A nanobody and its mutants against an antibiotic biosynthesis monooxygenase

The starting design was a nanobody of 116 residues, modelled with its CDR2 and CDR3 lying against the strands and neighbouring loops of an antibiotic biosynthesis monooxygenase from Actinomycetes. Every structure and every effect on binding described here was computed, not measured.

Target sequence: MLEITVRTEDGERHVGVSAEELAGLVRRIGGEGDHFLVIERIPDETHVFAQVWHATGDDYTVEHRDGAAKRHFGARTEELDTVIAAVTGWARKEQGWDSALDWSRLRV

Starting nanobody sequence: QLQLVESGGGLVQAGGSMRLSCAASGSIGGYFMGWHRQAPGKQRELVAAIAVKFTWLDDSVKGRFTISRDNTKNTVYLQMNSLKVEDTAVYYCARLKRLFSGADYWGQGTQVTVSS

In silico complex, binder last:
């Protein structure tokens, strides 16, 4: 059980999800009105979250913010399994969760 | 050439309320919209954002601010309650390319000044 809240574009809120449930939610996005998830740890910390964005036919965009707007990073990949591994590792605070993606700082 | 025009700013005492409006010159349906603010000497920061049914509020304003939109009027609103002196800033409406990513259009800003 991951200590996270997952919020969706269409207004769903999932509190305390398994890794399998998180994977299912990531796999699901891509259709009209359902392009992204915002993932927040429990307890919530100011400016600490991850996001996955996907539209069917496009790459996945993964983002995370590490406590301030200027520490906001993004990466793109076509590989669903890479996205799932990264955000699950982020949720668990696993060392090296970010190693499979090429992150760039985003101006937000 | 989308134009965003903020209104509703001004001077208000701490503890008071204010509603900002952002009128768009064209359709905002299907777009992500946000409110940013910039205090003197500080960087511009995202305060609130809205898409379909998803809303996001910065922790510093949760419970006090509400963001909403009316697509039939091409307008986005920021309802600000229980205002504090630290909320003093120029507030900008923006259309976002994607939620939590940079803006492709900015309004001119409206000044909000909260006095003690």
């Amino acid at each position: 059980m991951l200590e996270i809240t997952v919020r969706t574009e269409d207004g769903e809120r999932h509190v305390g999800v398994s890794a399998e449930e998180l994977a299912g939610l990531v796999r699901r996005i891509g259709g009209e009105g359902d392009h992204f998830l915002v993932i927040e740890r429990i307890p919530d910390e100011t400016h600490v979250f991850a996001q996955v964005w996907h539209a069917t036919g496009d790459d996945y965009t993964v983002e995370h913010r590490d406590g301030a707007a200027k520490r906001h990073f993004g990466a793109r990949t076509e590989e669903l399994d890479t996205v799932i591994a990264a955000v699950t590792g982020w949720a668990r605070k696993e060392q090296g969760w970010d190693s499979a993606l090429d992150w760039s700082r985003l101006r937000v | 050439q989308l134009q965003l025009v903020e209104s509703g700013g001004g001077l208000v005492q701490a503890g008071g309320s204010m509603r900002l409006s952002c009128a768009a010159s064209g359709s905002i349906g299907g777009y992500f919209m946000g409110w940013h603010r910039q205090a003197p000497g500080k960087q511009r920061e995202l305060v609130a954002a809205i898409a379909v049914k998803f809303t996001w509020l910065d922790d510093s304003v949760k419970g006090r601010f509400t963001i909403s939109r009316d697509n039939t009027k091409n307008t986005v609103y920021l309802q600000m309650n229980s205002l504090k002196v630290e909320d003093t800033a120029v507030y900008y409406c923006a259309r976002l390319k994607r939620l939590f990513s940079g803006a492709d259009y900015w309004g001119q800003g409206t000044q909000v000044t909260v006095s003690s």

Residues are numbered sequentially along each chain, not by an antibody scheme. In the binder's CDR2, K53 and F54 made backbone-to-backbone hydrogen bonds with target E9, and F54 rested on target R7, E9, F36 and V38. Binder F32, from CDR1, also lay against target F36. In CDR3, R98 formed a salt bridge with target E63, while F100 sat against target F49, Q51 and H72. Elsewhere, binder D58, D59 and K62 made polar contacts with target H47, T46 and D44, respectively.

Each mutant carried a mutation in the nanobody and was compared with the template, meaning the best design up to that point. At the outset, that was the starting design.

1. F100G was expected to reduce affinity. The phenylalanine in CDR3 had laid its ring against target F49, Q51 and H72, and glycine left no side chain to cover that surface. The mutant could not be placed on the target with confidence, so it is only an inference that this template depended on the lost packing.

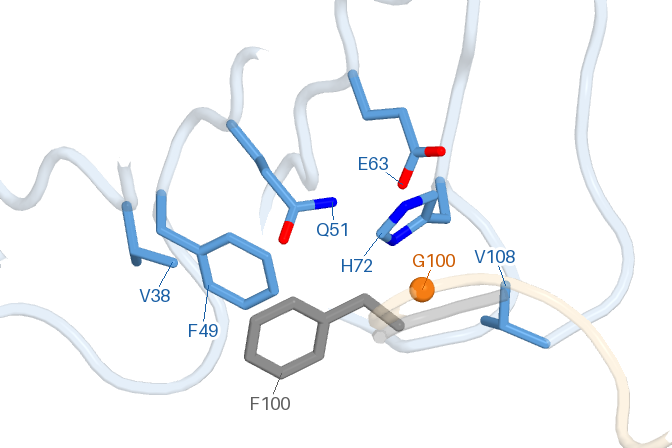
Binder mutation F100G near target V38, F49, Q51, E63, H72 and V108, with the old side chain in gray, the new residue in orange and target residues in blue. Throughout, dashed lines are the polar contacts of just the one model drawn; the discussion ignores those that don't recur across predictions.

2. L99F was also predicted to lower affinity. This CDR3 leucine had hydrogen-bonded to target Q51 through its backbone. Phenylalanine could make the same bond in principle, but its larger, rigid ring may have prevented the loop from sitting as before. No reliable pose was available to check this.

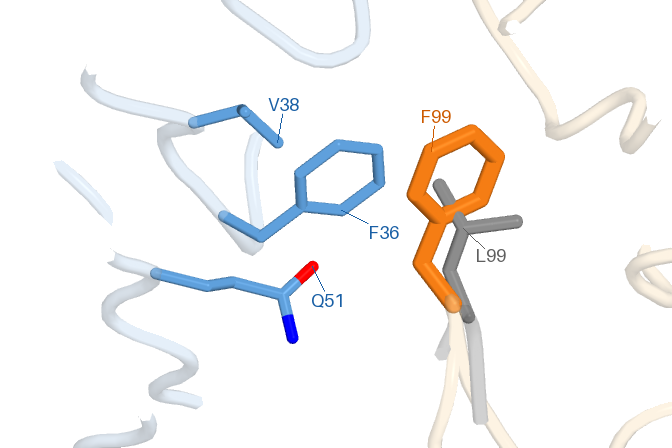
Binder mutation L99F, with target F36, V38 and Q51.

3. For T55N, in CDR2, the expectation was reduced affinity. The threonine had made a backbone hydrogen bond to target R7. Asparagine is also polar but lacks the branching that favors an extended backbone, which may have mattered here. The mutant's placement was uncertain, and the contacts alone did not explain the result.

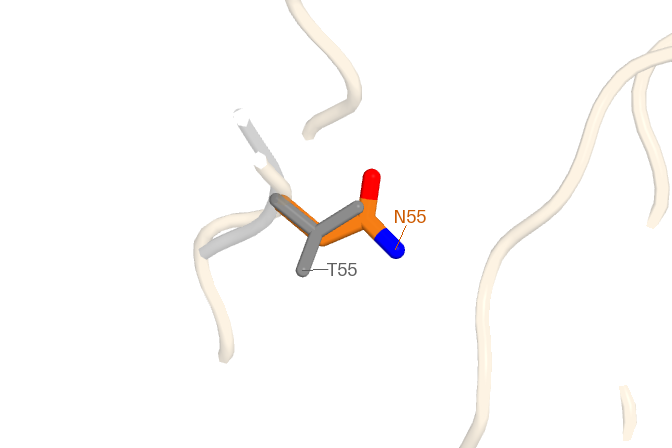
Binder mutation T55N, with no target residue near enough to be drawn.

4. F100L was expected to reduce affinity. Leucine kept a hydrophobic side chain where the ring had met target F49, Q51 and H72, but replaced a flat surface with a smaller, branched one. No dependable complex emerged. Hydrophobic character alone was apparently not enough to stand in for phenylalanine in this template.

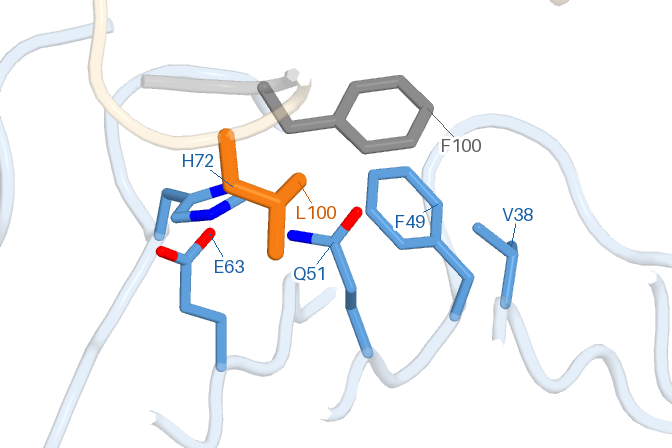
Binder mutation F100L among target V38, F49, Q51, E63 and H72.

5. W56F came with a predicted loss of affinity. This CDR2 tryptophan had only grazed target R7, so its contacts offered little explanation, and the mutant's pose was unresolved. Phenylalanine is smaller and lacks the indole NH, and either difference could have affected how this stretch of the binder met the target.

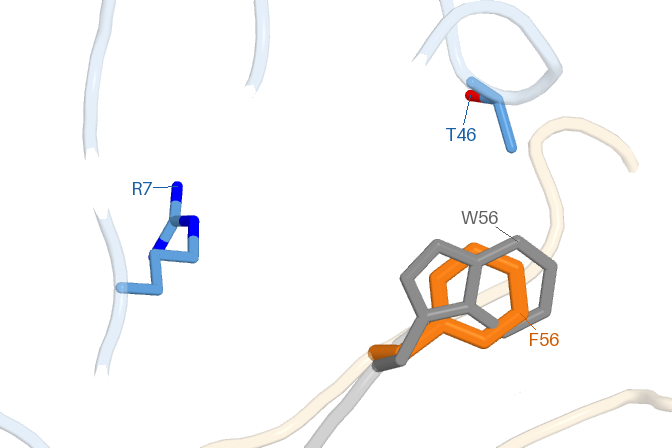
Binder mutation W56F beside target R7 and T46.

6. F100D was predicted to reduce affinity. It put a short, charged side chain in place of the ring that had covered target F49, Q51 and H72. Burying a carboxylate is costly, and target E63 nearby could have repelled it. With no trustworthy pose, those effects could not be separated from the simple loss of the ring.

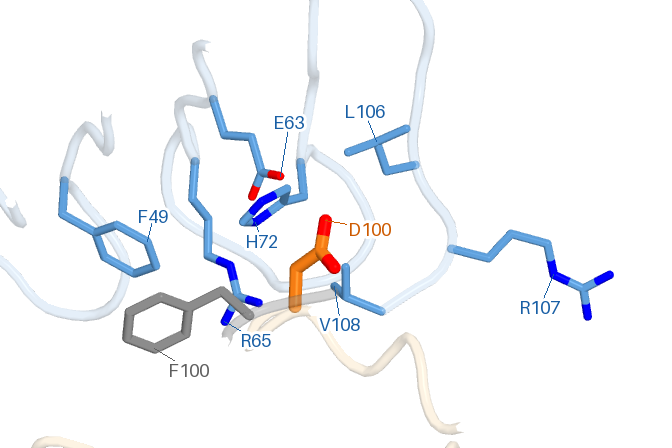
Binder mutation F100D, with target F49, E63, R65, H72 and L106 to V108.

7. With L99Q, affinity was expected to fall. Glutamine retained the backbone atoms that had bonded to target Q51, yet the mutant found no convincing position on the target. Since an aromatic and a polar replacement had both fared worse, the site seemed to prefer leucine's combination of moderate size and hydrophobicity.

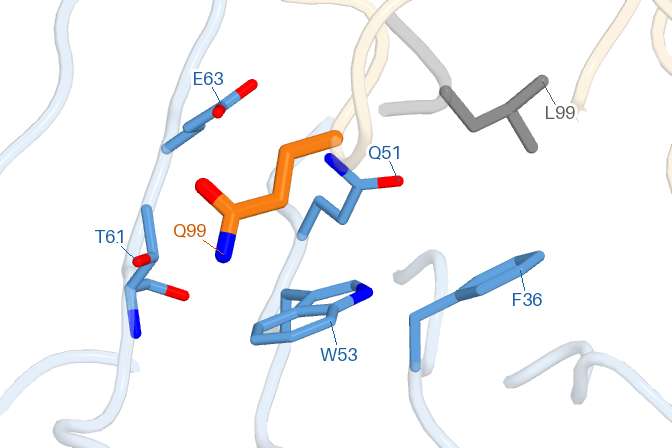
Binder mutation L99Q near target F36, Q51, W53, T61 and E63.

8. R98K was expected to reduce affinity. The CDR3 arginine had lain against target W53 while forming its salt bridge with target E63. Lysine preserved the charge but not the flat guanidinium group, which suits both aromatic rings and carboxylates. Shape and reach therefore probably mattered, although the lysine's own contacts could not be established.

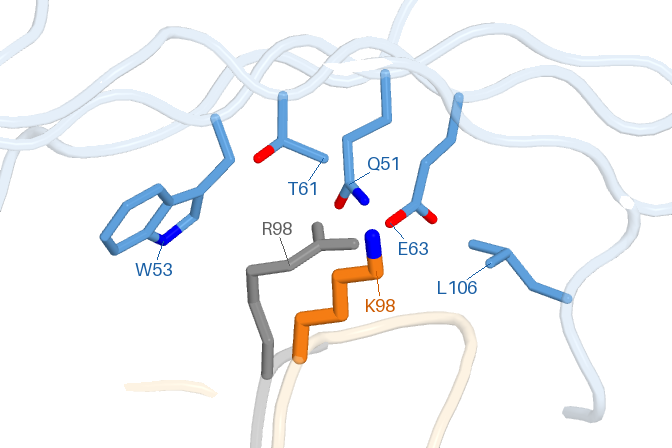
Binder mutation R98K, with target Q51, W53, T61, E63 and L106.

9. F54M lowered the predicted affinity. The phenylalanine had occupied a patch formed by target R7, E9, F36 and V38, while its backbone paired with that of E9. Methionine is hydrophobic but narrow and flexible, and may have filled the patch less well. The mutant had no well-defined binding pose.

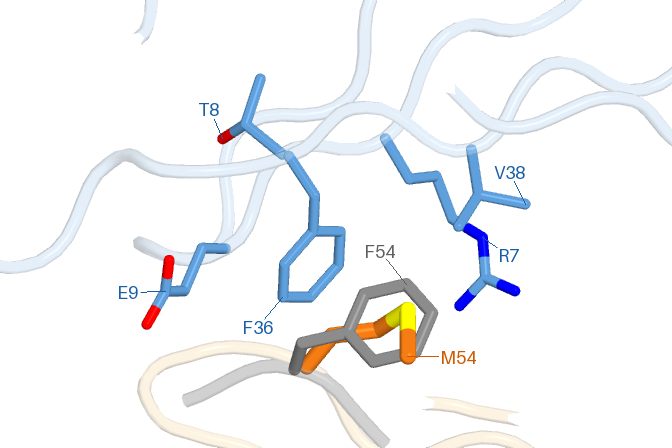
Binder mutation F54M among target R7, T8, E9, F36 and V38.

10. The prediction for K53H was reduced affinity. The CDR2 lysine had paired its backbone with target E9 and rested against target D10. A long, positive side chain suits that acidic loop, whereas histidine is shorter and mostly neutral. That was a plausible cause, but the mutant complex was too uncertain to confirm it.

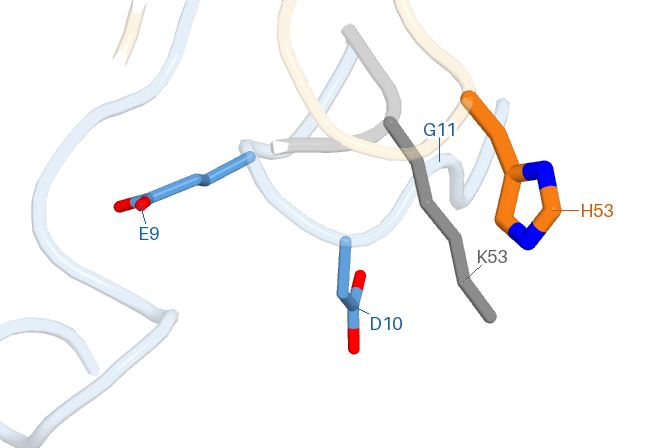
Binder mutation K53H beside target E9, D10 and G11.

11. F32R, in CDR1, was expected to reduce affinity. It exchanged an aromatic contact with target F36 for a flexible, charged side chain. Arginine can lie against aromatic rings, but shielding its charge from water may have cost more than it returned. Its position on the target could not be predicted reliably.

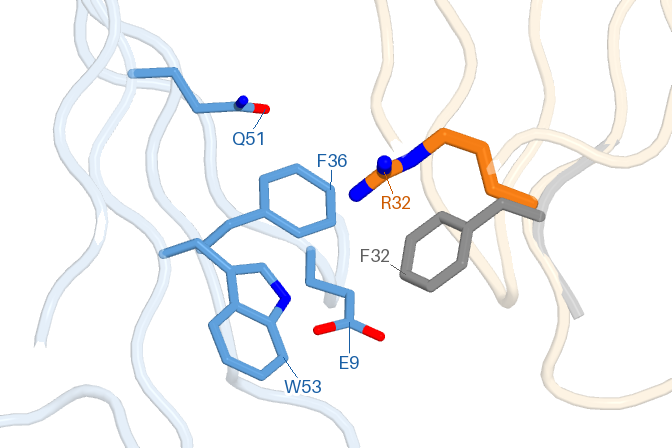
Binder mutation F32R, with target E9, F36, Q51 and W53.

12. F54H was predicted to weaken affinity. Histidine kept a ring where phenylalanine had met target F36 and V38, but a smaller and more polar one, and no secure pose resulted. Together with F54M, this suggested a preference for a broad, largely nonpolar ring. The starting design remained the template.

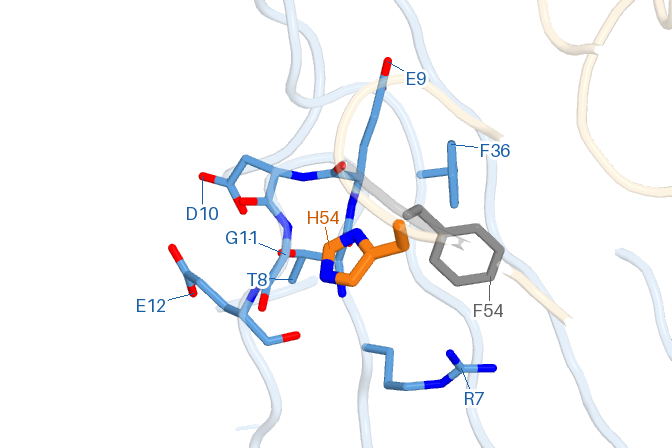
Binder mutation F54H near target R7 to E12 and F36.

13. G102E was expected to enhance affinity. The CDR3 glycine had made no lasting contact with the target, and the glutamate just reached target R107. Meanwhile binder W56, over in CDR2, gained packing against target T46 and H47. Attraction between opposite charges may have helped, but so light a touch suggested that some of the benefit came from a change in how the binder sat. G102E was carried forward in the new template.

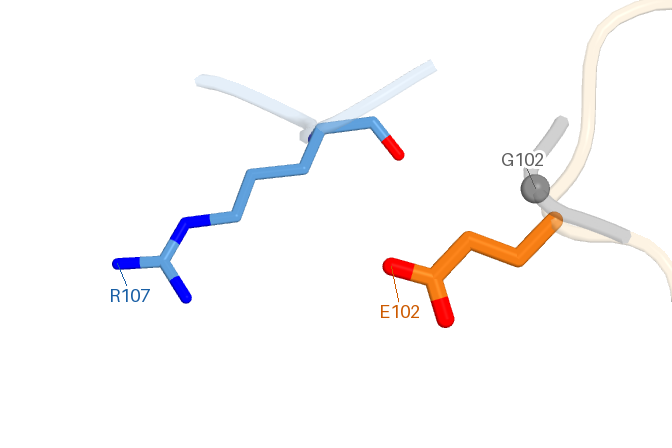
Binder mutation G102E beside target R107.

14. V52G was expected to enhance affinity by a large margin. The CDR2 valine had pressed against target E9, which the glycine only brushed, and binder F54 also lost its packing on E9. The gains lay elsewhere: binder W56 hydrogen-bonded to the backbone of target T46, binder R98 packed against target E63, and binder L99 reached target F49. Removing the branched side chain, or freeing the backbone, probably let both loops settle more favorably. The template now carried V52G and G102E.

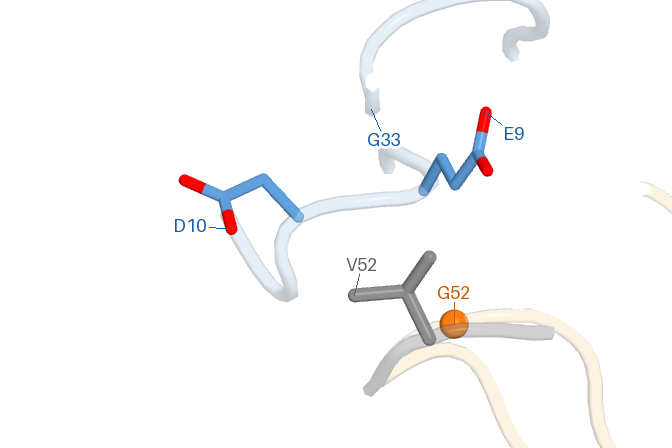
Binder mutation V52G, with target E9, D10 and G33.

15. F100G, made on this newer template, was expected to enhance affinity. By now the phenylalanine lay against target H47, F49 and R65, a different setting from the one it had at the start. With the ring gone, the glycine backbone hydrogen-bonded to target R65, binder L99 gained contact with target V38, and binder S101 hydrogen-bonded to target E63. The same mutation had fared worse in mutant 1, so a ring that supported the original pose had apparently become an obstacle. Whether G102E, V52G or both caused the reversal was not isolated. F100G joined them in the template.

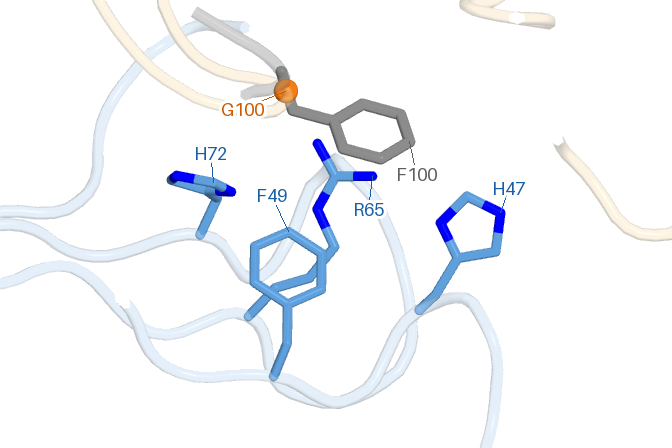
Binder mutation F100G near target H47, F49, R65 and H72.

16. F54Y left the predicted affinity about unchanged. Tyrosine covered target R7, F36 and V38 as phenylalanine had, and binder K53 picked up a contact with target G11. This fitted a preference for a six-membered aromatic ring, with the added hydroxyl tolerated but offering no clear benefit. The template kept F54.

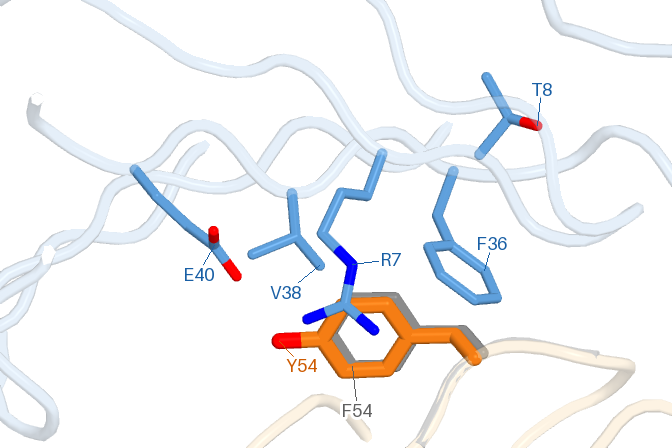
Binder mutation F54Y among target R7, T8, F36, V38 and E40.

17. G30D was expected to make little difference to affinity. The CDR1 glycine had no regular partner on the target, and the aspartate brought a negative charge close to target E9. Any repulsion was apparently small, perhaps because water screened the charges at the edge of the interface. The mutation was not kept.

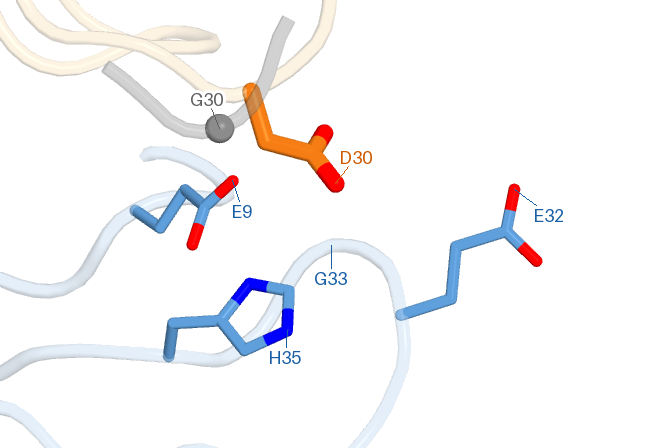
Binder mutation G30D, with target E9, E32, G33 and H35.

18. S101F was expected to reduce affinity. The CDR3 serine had hydrogen-bonded to target E63, whereas the phenylalanine lay against target E63, H72, L106 and V108. Along with the serine's bond, the binder lost the packing of F32 on target W53 and the backbone hydrogen bond from L99 to target Q51. The bulky ring seemed to win its own contacts by displacing more useful ones, and the template kept S101.

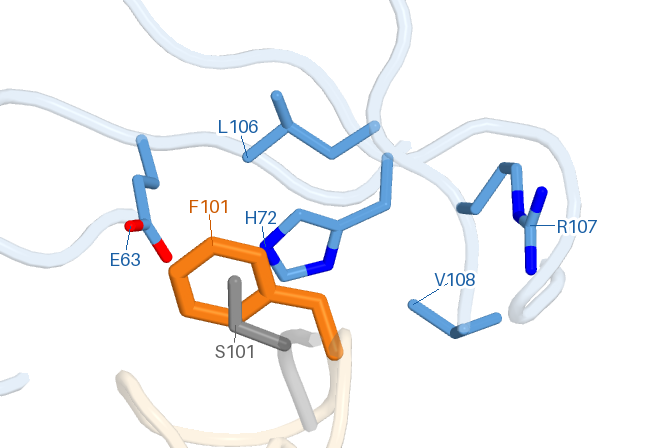
Binder mutation S101F near target E63, H72, L106, R107 and V108.

The best design overall was mutant 15, which combined V52G, F100G and G102E. Its interface was modelled with confidence, and its predicted affinity was far better than that of the starting design.

Final nanobody sequence: QLQLVESGGGLVQAGGSMRLSCAASGSIGGYFMGWHRQAPGKQRELVAAIAGKFTWLDDSVKGRFTISRDNTKNTVYLQMNSLKVEDTAVYYCARLKRLGSEADYWGQGTQVTVSS

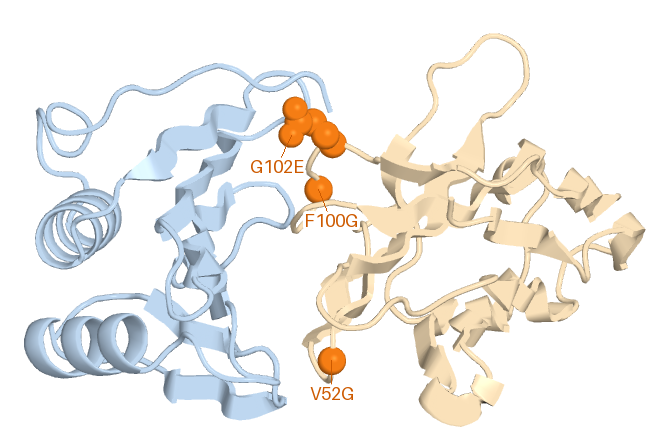
The whole final complex, with the target in pale blue, the binder in pale orange and the mutated positions V52G, F100G and G102E as orange spheres.

So what did this target want from a binder? In CDR2, the predictions favored backbone hydrogen bonds from K53 and T55 to target E9 and R7, with lysine preferred over histidine and threonine over asparagine. Between them, they favored phenylalanine or tyrosine at binder position 54, covering target R7, F36 and V38. Tryptophan suited binder position 56, where it came to lie against target T46 and H47. Binder D58, D59 and K62 added hydrogen bonds to that same loop, although they were never varied.

Across the target's strands, the predictions favored an aromatic binder F32 against target F36 and W53, an arginine at binder position 98 to engage both target W53 and E63, and a leucine at 99 against target V38 and F49. Around these anchors they favored small binder residues: glycine at 52, serine at 101 for its bond to target E63, and glycine at 100, which helped only in the template already carrying V52G and G102E. Glutamate suited binder position 102, beside target L106 and R107.

The predictions argued against replacing the anchors with near equivalents such as lysine for R98 or methionine for F54, against making the hydrophobic positions polar, and against adding bulky rings at binder positions 99 and 101. The largest predicted gain came from removing a side chain that touched the target, so each contact was best judged by what it allowed the rest of the interface to do.